The site on this DUF4031 domain-containing protein from Pseudonocardiales posed a problem of mixed chemistry. Arginines and a lysine lay among small polar residues, backbone groups and a few leucines, spread over helices, strands and loops. A binder had to cover the nonpolar parts while finding partners for the polar groups it took away from water. All structures and effects described here were computed, with each mutation judged by comparing predicted interfaces, and none was measured.

Target sequence: MTVYVDDAMIAATVGRLTSRWSHLIADDQAELHAFAARLGLRLAWFQHPTRTGKPRATPGSCAAENWHYDLTSGKRAQAIRLGAVPVTRRHMVAIINRRYEESR

Starting minibinder: SPEERKLRALNRLFARIMDLLKEGADRGMSKNRNNILMQVADALTENEDIAGLRELIDVIRAGTEEALLRFVDRHPDAKRRYERVVEELSQ

Modelled complex:
């Protein structure tokens, strides 16, 4: 059971809020939702590419494996204190790609 | 535990601030002001500054630049983040 947070810090507006955003993922969605609840994130903030993608990802595609929560810098710091493993954005992409390859 | 109570307090205050900023955006708060307030809230969260977060709620509700400037002058962690964000937005 591992939760990961990247270092993207992308300047953007997400859900009417403007910040620098990083990404929170986990080995499976149940783990991700449980960890996000500890961070006080709402389930409604969950990003699943087949539901919230622009364009929406096709179920079963590699893009569909990029389910995550967006974290502000303060929440990223909190996530690391709670045991999330900090990774680079490149490393997170590799984790997602490996998950897709293993699921085919 | 005291650590769990602190985490719950931080989470509750952060969620409250998020709701206030979304409401502000819906009522016409500028992206720049939204960004500044979010970054200030982030700095206070990083430092686990519960009292600062409570005070920030009152500042957001007041809605004036004067209230924000007085707040950041009293809170060094907020001030550093405020100055950085304002500088970034001016470029």
């Amino acid at each position: 059971m591992t939760v990961y947070v990247d270092d993207a810090m992308i300047a953007a507006t997400v859900g009417r809020l403007t910040s620098r955003w990083s990404h929170l993922i986990a080995d499976d969605q149940a783990e991700l939702h449980a960890f996000a609840a500890r961070l006080g994130l709402r389930l409604a903030w969950f990003q699943h590419p087949t539901r919230t993608g622009k364009p929406r990802a096709t179920p079963g595609s590699c893009a569909a494996e990029n389910w995550h929560y967006d974290l502000t810098s303060g929440k990223r710091a909190q996530a690391i204190r709670l045991g999330a493993v900090p990774v680079t954005r490149r490393h997170m992409v590799a984790i997602i790609n490996r998950r897709y390859e293993e699921s085919r | 535990s005291p650590e769990e109570r602190k985490l719950r307090a931080l989470n509750r205050l952060f969620a409250r601030i998020m709701d206030l900023l979304k409401e502000g955006a819906d009522r016409g708060m500028s992206k720049n002001r939204n960004n500044i307030l979010m970054q200030v809230a982030d700095a206070l969260t990083e430092n686990e500054d519960i009292a600062g977060l409570r005070e920030l709620i009152d500042v957001i509700r007041a809605g004036t630049e004067e209230a924000l400037l007085r707040f950041v002058d009293r809170h060094p962690d907020a001030k550093r983040r405020y100055e950085r964000v304002v500088e970034e937005l001016s470029q």

The 91-residue binder met the target mainly through its first two helices, with a smaller contribution from the fifth. Each candidate carried one mutation and was compared with the parent sequence, meaning the best design up to that point.

## Candidate 1: Glu46Gln

Against the target, the Glu46Gln variant was predicted to perform worse than the parent sequence. Glu46, in the binder's second helix, had hydrogen-bonded to target Ser73, rested against Gly74 and bonded to Arg81 through its backbone. With glutamine, the complex could not be placed reliably. Glutamine keeps the shape of glutamate but drops its charge, which suggested that an acid suited this basic neighbourhood.

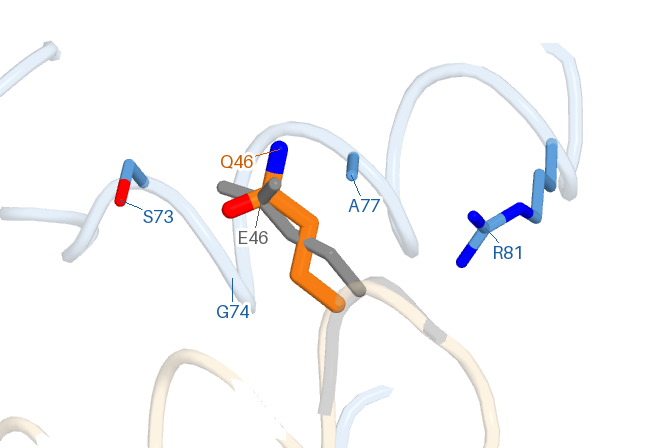
Glu46Gln is shown near target Ser73, Gly74, Ala77 and Arg81, with the old side chain gray, the new one orange and the target's residues blue. Dashes in these pictures mark polar contacts in a single prediction; some don't hold up in repeat predictions, and the text doesn't count them.

## Candidate 2: Glu48Val

With Glu48Val on the binder, predicted affinity fell. Glu48 sat in the loop after the second helix and only grazed target Arg81, yet valine left the binding arrangement uncertain. So light a contact did not explain the loss, though charge attraction at a distance or the shape of the loop may have mattered.

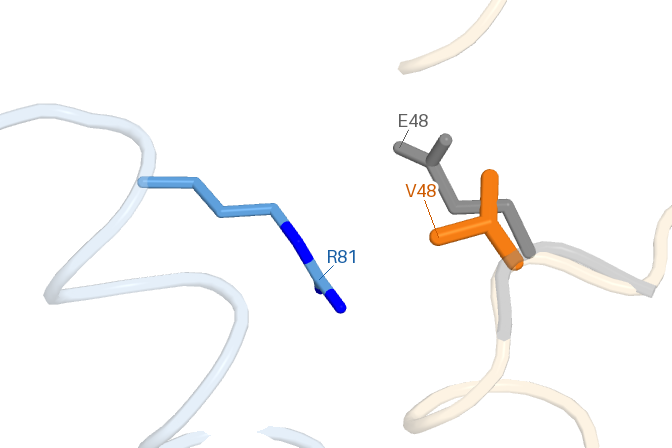
Glu48Val is shown beside target Arg81.

## Candidate 3: Leu7Arg

In the Leu7Arg variant, modelled binding was about as strong as in the parent sequence. Leu7, in the binder's first helix, had lain against target Gln78 and Leu82. Arginine kept the Leu82 contact and added a hydrogen bond to the backbone of target Arg38, but brought two positive charges close together. Binder Asn11 also lost its bond to Gln78. Gains and costs apparently cancelled, and leucine stayed.

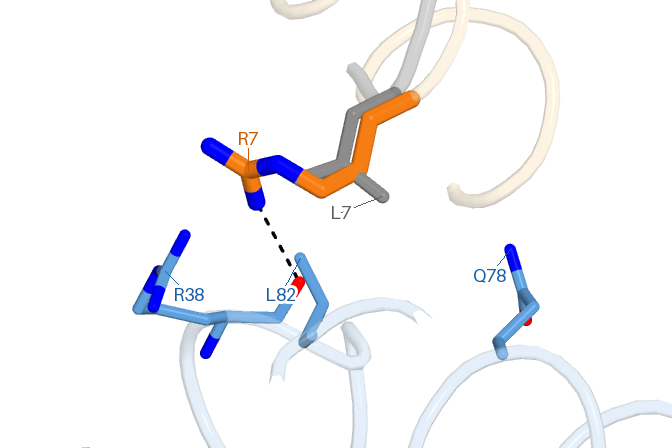
Leu7Arg is shown with target Arg38, Gln78 and Leu82.

## Candidate 4: Asp42Thr

Computed affinity following Asp42Thr turned out far lower. From the binder's second helix, Asp42 had hydrogen-bonded to target Thr72 and Ser73 and to the backbone of Ser73 and Gly74, where a target helix begins. The variant had no dependable pose. A carboxylate suits the free backbone NH groups and partial positive charge at the start of a helix, and threonine's single neutral hydroxyl probably could not replace it.

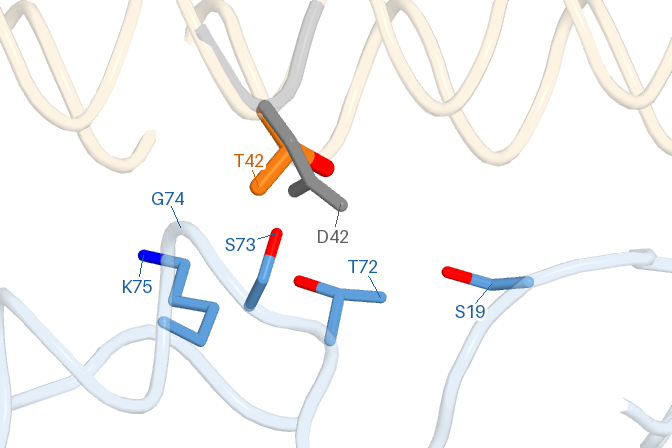
Asp42Thr, laid onto the parent's pose, is shown with target Ser19, Thr72, Ser73, Gly74 and Lys75.

## Candidate 5: Asn11Phe

The Asn11Phe variant was predicted to perform far worse against the target than the parent sequence. Asn11, in the binder's first helix, had sat against target Gly40 while hydrogen-bonding to Lys75, Gln78 and the backbone of Arg38. No credible complex emerged with phenylalanine. Its ring could supply none of those bonds and may also have crowded the site.

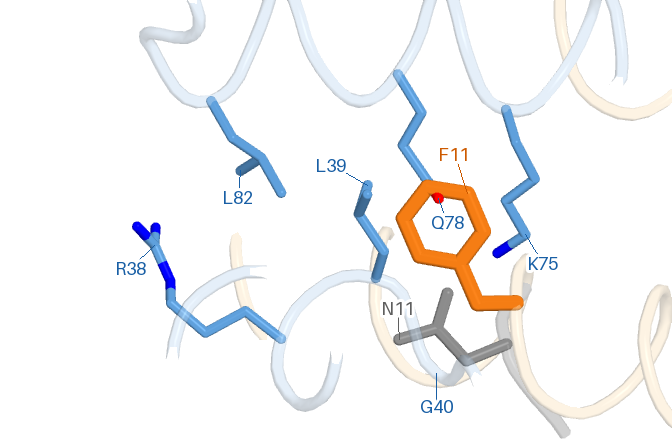
Asn11Phe, laid onto the parent's pose, is shown with target Arg38, Gly40, Lys75 and Gln78.

## Candidate 6: Asn11Gln

When the binder carried Asn11Gln, its expected affinity dropped sharply. Glutamine offered the same amide that had linked target Arg38, Lys75 and Gln78, one carbon farther out, but the pose became uncertain. Polarity alone was evidently not enough, and the amide probably had to sit at the right distance from the helix.

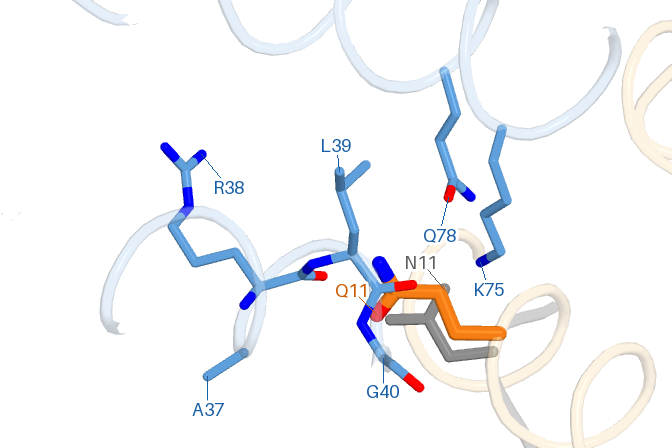
Asn11Gln, laid onto the parent's pose, is shown with target Arg38, Gly40, Lys75 and Gln78.

## Candidate 7: Asn11Ser

In the Asn11Ser variant, predicted binding was much weaker than in the parent sequence. Once more, no reliable arrangement replaced the asparagine's network. Serine is small, so crowding could hardly explain all the losses at this position. More likely, its short hydroxyl could not span the target partners that asparagine had reached.

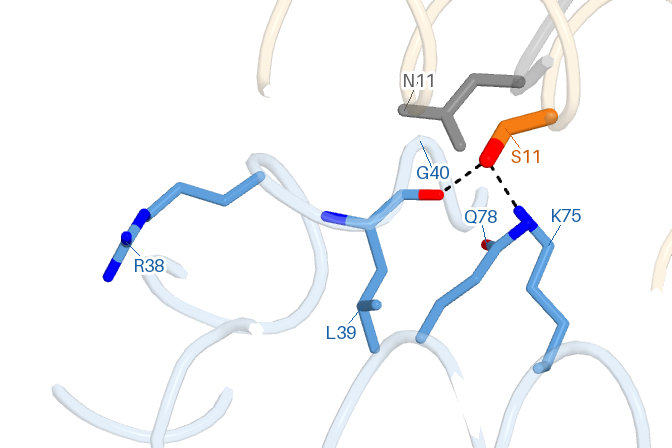
Asn11Ser is shown with target Arg38, Gly40, Lys75 and Gln78.

## Candidate 8: Glu88Phe

Modelled affinity after Glu88Phe came out lower. Glu88, in the binder's fifth helix, had formed a salt bridge with Arg20 on a target strand. An aromatic ring can stack on arginine, but this variant gave no trustworthy pose. Charge pairing seemed the better way to meet Arg20.

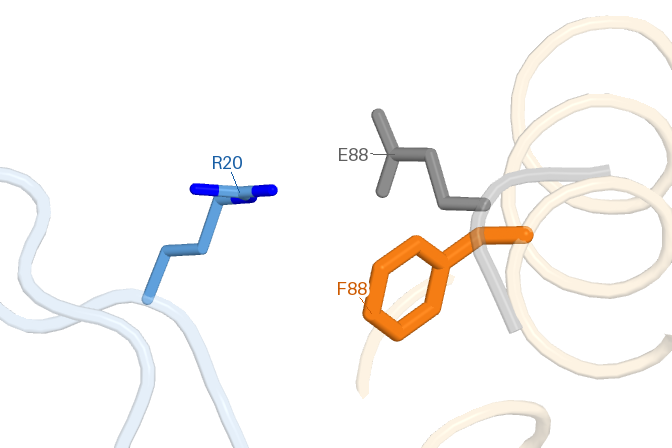
Glu88Phe, laid onto the parent's pose, is shown beside target Arg20.

## Candidate 9: Thr45Leu

Against the target, the Thr45Leu variant was predicted to perform far better than the parent sequence. Thr45, in the binder's second helix, had only brushed target Gly74 and Arg81. Leucine settled against Gly74, Lys75 and Gln78, although binder Leu7 gave up its own contact with Gln78.

Glycine leaves a helix surface uncovered, and lysine and glutamine have nonpolar stems beneath their polar tips. Leucine probably filled this space where threonine had fallen short, and it also favors a helix more strongly. This variant became the parent sequence.

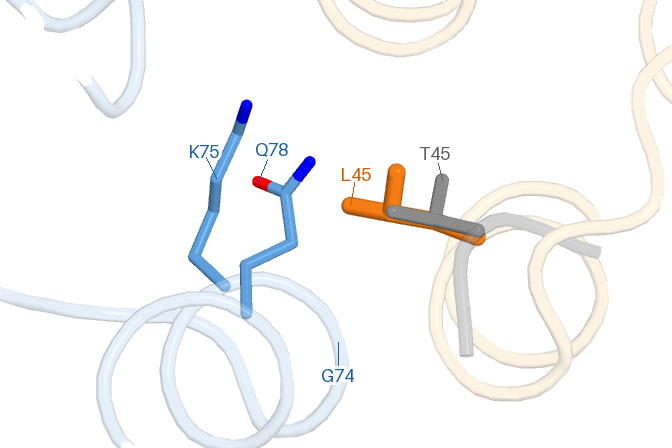
Thr45Leu is shown with target Gly74, Lys75 and Gln78.

## Candidate 10: Met38Gln

With Met38Gln added to the binder, predicted affinity fell steeply. Met38, in the second helix, had nestled against Leu17 and Ser19 on the target's strand, whereas the variant could not be positioned with confidence. Glutamine is similar in length, so the likely cost was putting a polar amide against the nonpolar Leu17.

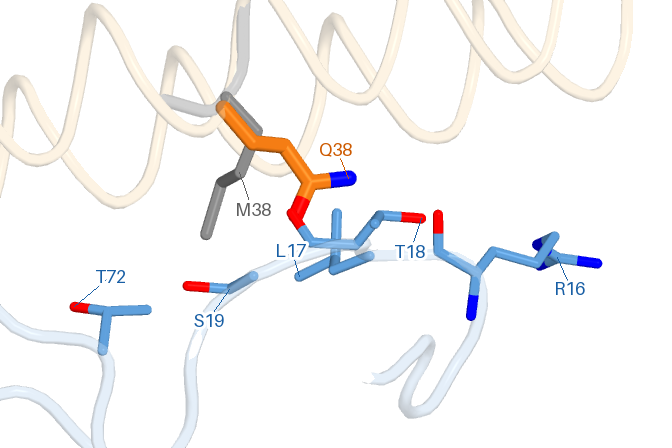
Met38Gln, laid onto the parent's pose, is shown with target Leu17, Ser19 and Thr72.

## Candidate 11: Leu7Tyr

In the Leu7Tyr variant, computed binding was weaker than in the parent sequence. Binder Leu7 now touched only target Leu82, while tyrosine reached both Leu82 and Gln78. The added contact did not account for the decline. Since the flexible arginine had been tolerated earlier, a rigid ring may have been the harder shape to accommodate.

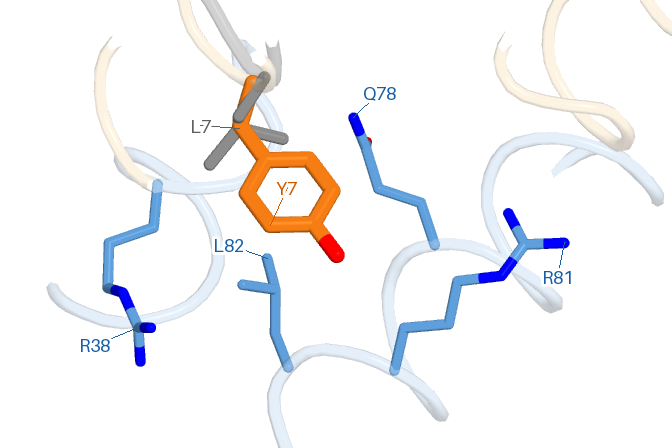
Leu7Tyr is shown with target Arg38, Gln78, Arg81 and Leu82.

## Candidate 12: Asn11Leu

Predicted affinity following Asn11Leu proved far lower. Leucine roughly matches asparagine in size and branching but cannot form its side-chain hydrogen bonds to target Arg38, Lys75 and Gln78, and no convincing pose remained. Together with the earlier substitutions, this suggested that the position needed both the amide and its exact reach.

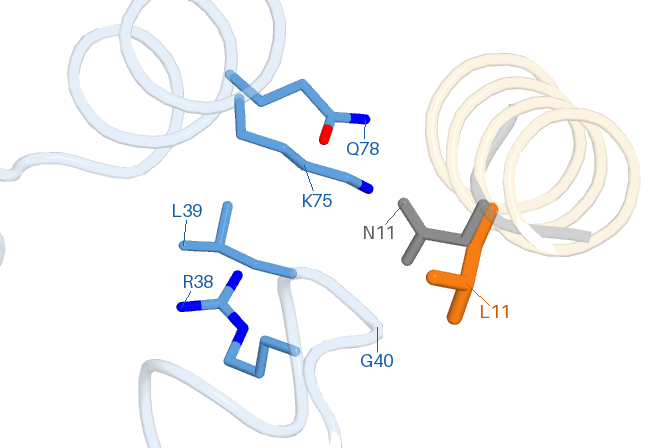
Asn11Leu, laid onto the parent's pose, is shown with target Arg38, Gly40, Lys75 and Gln78.

## Candidate 13: Leu7Phe

The Leu7Phe variant was modelled as performing far worse against the target than the parent sequence. Like tyrosine, phenylalanine added target Gln78 to the existing Leu82 contact, but distant contacts also changed. Binder Met38 left target Leu17, which instead met binder Asn35, Val85 and Leu89. The salt bridges from binder Asp26 to target Arg16 and from binder Glu88 to target Arg20 both broke. The ring may have shifted how the binder sat, although why it did so when tyrosine did not was unclear.

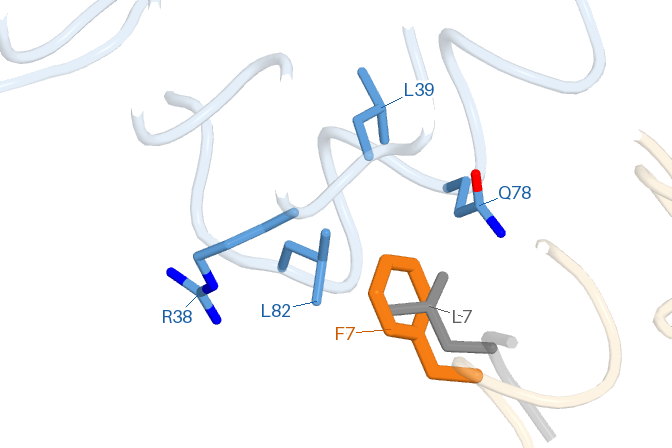
Leu7Phe is shown with target Arg38, Leu39, Gln78 and Leu82.

## Candidate 14: Glu46Trp

Once the binder carried Glu46Trp, its expected affinity fell a long way. Glutamate had engaged target Ser73, Gly74 and Arg81, and tryptophan left the docking unresolved. Both replacements tried here removed the negative charge, and the bulk of the indole may have added a further penalty.

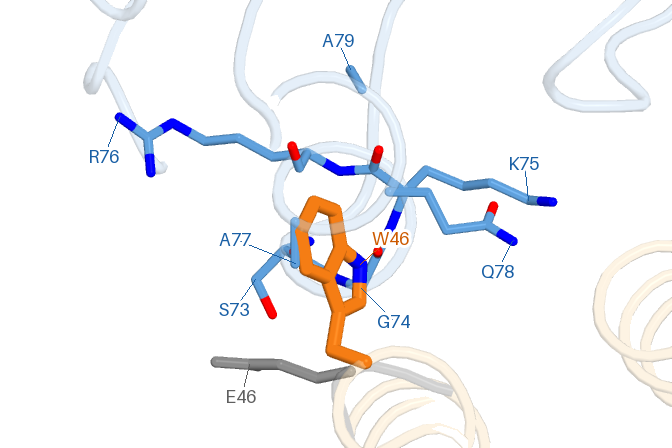
Glu46Trp, laid onto the parent's pose, is shown with target residues Ser73 through Ala79.

## Candidate 15: Asn34Ser

In the Asn34Ser variant, predicted binding was stronger than in the parent sequence. Asn34, in the binder's second helix, had by then only skimmed target Arg16 and Leu17, and serine made no lasting contact. Elsewhere, binder Asn35 gained a hydrogen bond to the backbone of target Thr18, binder Asp42 packed against Thr72 and binder Glu46 against Ser73. The salt bridge between binder Asp26 and target Arg16 was lost. Any benefit therefore looked indirect, perhaps because a smaller side chain let the helix seat better. Ser34 joined Leu45 in the parent sequence.

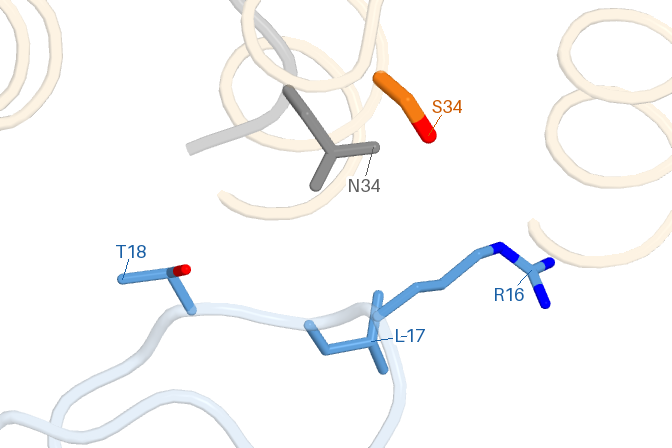
Asn34Ser is shown with target Arg16, Leu17 and Thr18.

## Candidate 16: Asn35Leu

Computed affinity after Asn35Leu turned out higher. Binder position 35 traded its hydrogen bond to the backbone of target Thr18 for packing against Thr18 and Ser19. Binder Asn11 and Phe14 gained contacts with target Gly40 and Thr72, respectively. Against this, binder Gln39 lost its bonds to Thr18 and Ser19, binder Asp19 lost its salt bridge to target Arg42, and binder Lys22 came near the like-charged Arg16. Covering the strand apparently outweighed these costs, perhaps because exposed hydrogen bonds gain little over bonds to water. The mutation was kept.

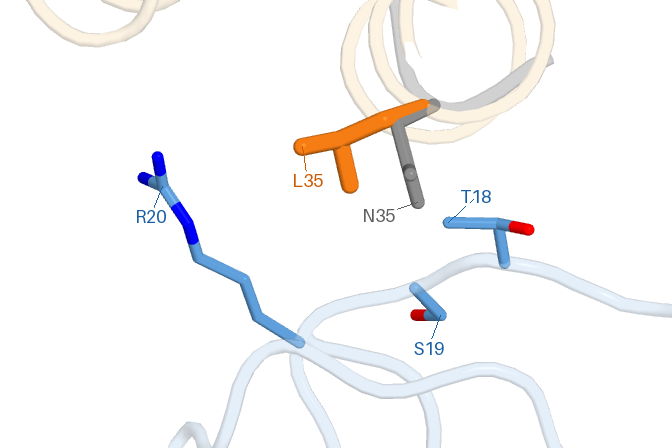
Asn35Leu is shown with target Thr18, Ser19 and Arg20, with the old binder laid onto the new pose.

## The resulting design

The best design overall was Asn34Ser/Asn35Leu/Thr45Leu. It was predicted to bind far better than the starting design, with a confidently modelled interface in which binder Asp26 again paired with target Arg16.

Final sequence: SPEERKLRALNRLFARIMDLLKEGADRGMSKNRSLILMQVADALLENEDIAGLRELIDVIRAGTEEALLRFVDRHPDAKRRYERVVEELSQ

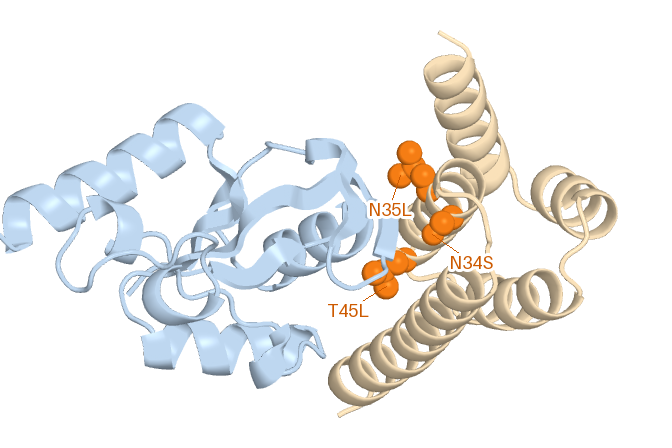
The whole final complex is shown with the target pale blue, the binder pale orange and the side chains that differ from the start as orange spheres.

## What the target asked of a binder

The predictions favored two precise polar anchors on the binder. One was Asn11, linking target Lys75, Gln78 and the Arg38 backbone. The other was Asp42, meeting target Thr72, Ser73 and Gly74.

Around these, they favored flexible nonpolar side chains: binder Leu45 over target Gly74 and Lys75, Met38 against Leu17, Leu35 on Thr18 and Ser19, and Leu7 against Leu82, where arginine was also tolerated. A small serine suited binder position 34. Binder Phe14 and Met18 added packing but were never varied.

The predictions also favored keeping binder Glu46 and Glu48 near target Arg81, and Glu88 opposite Arg20. The changes to avoid were removing those acids or Asp42, altering the length or polarity of Asn11, putting a polar amide at position 38, and placing an aromatic ring at position 7.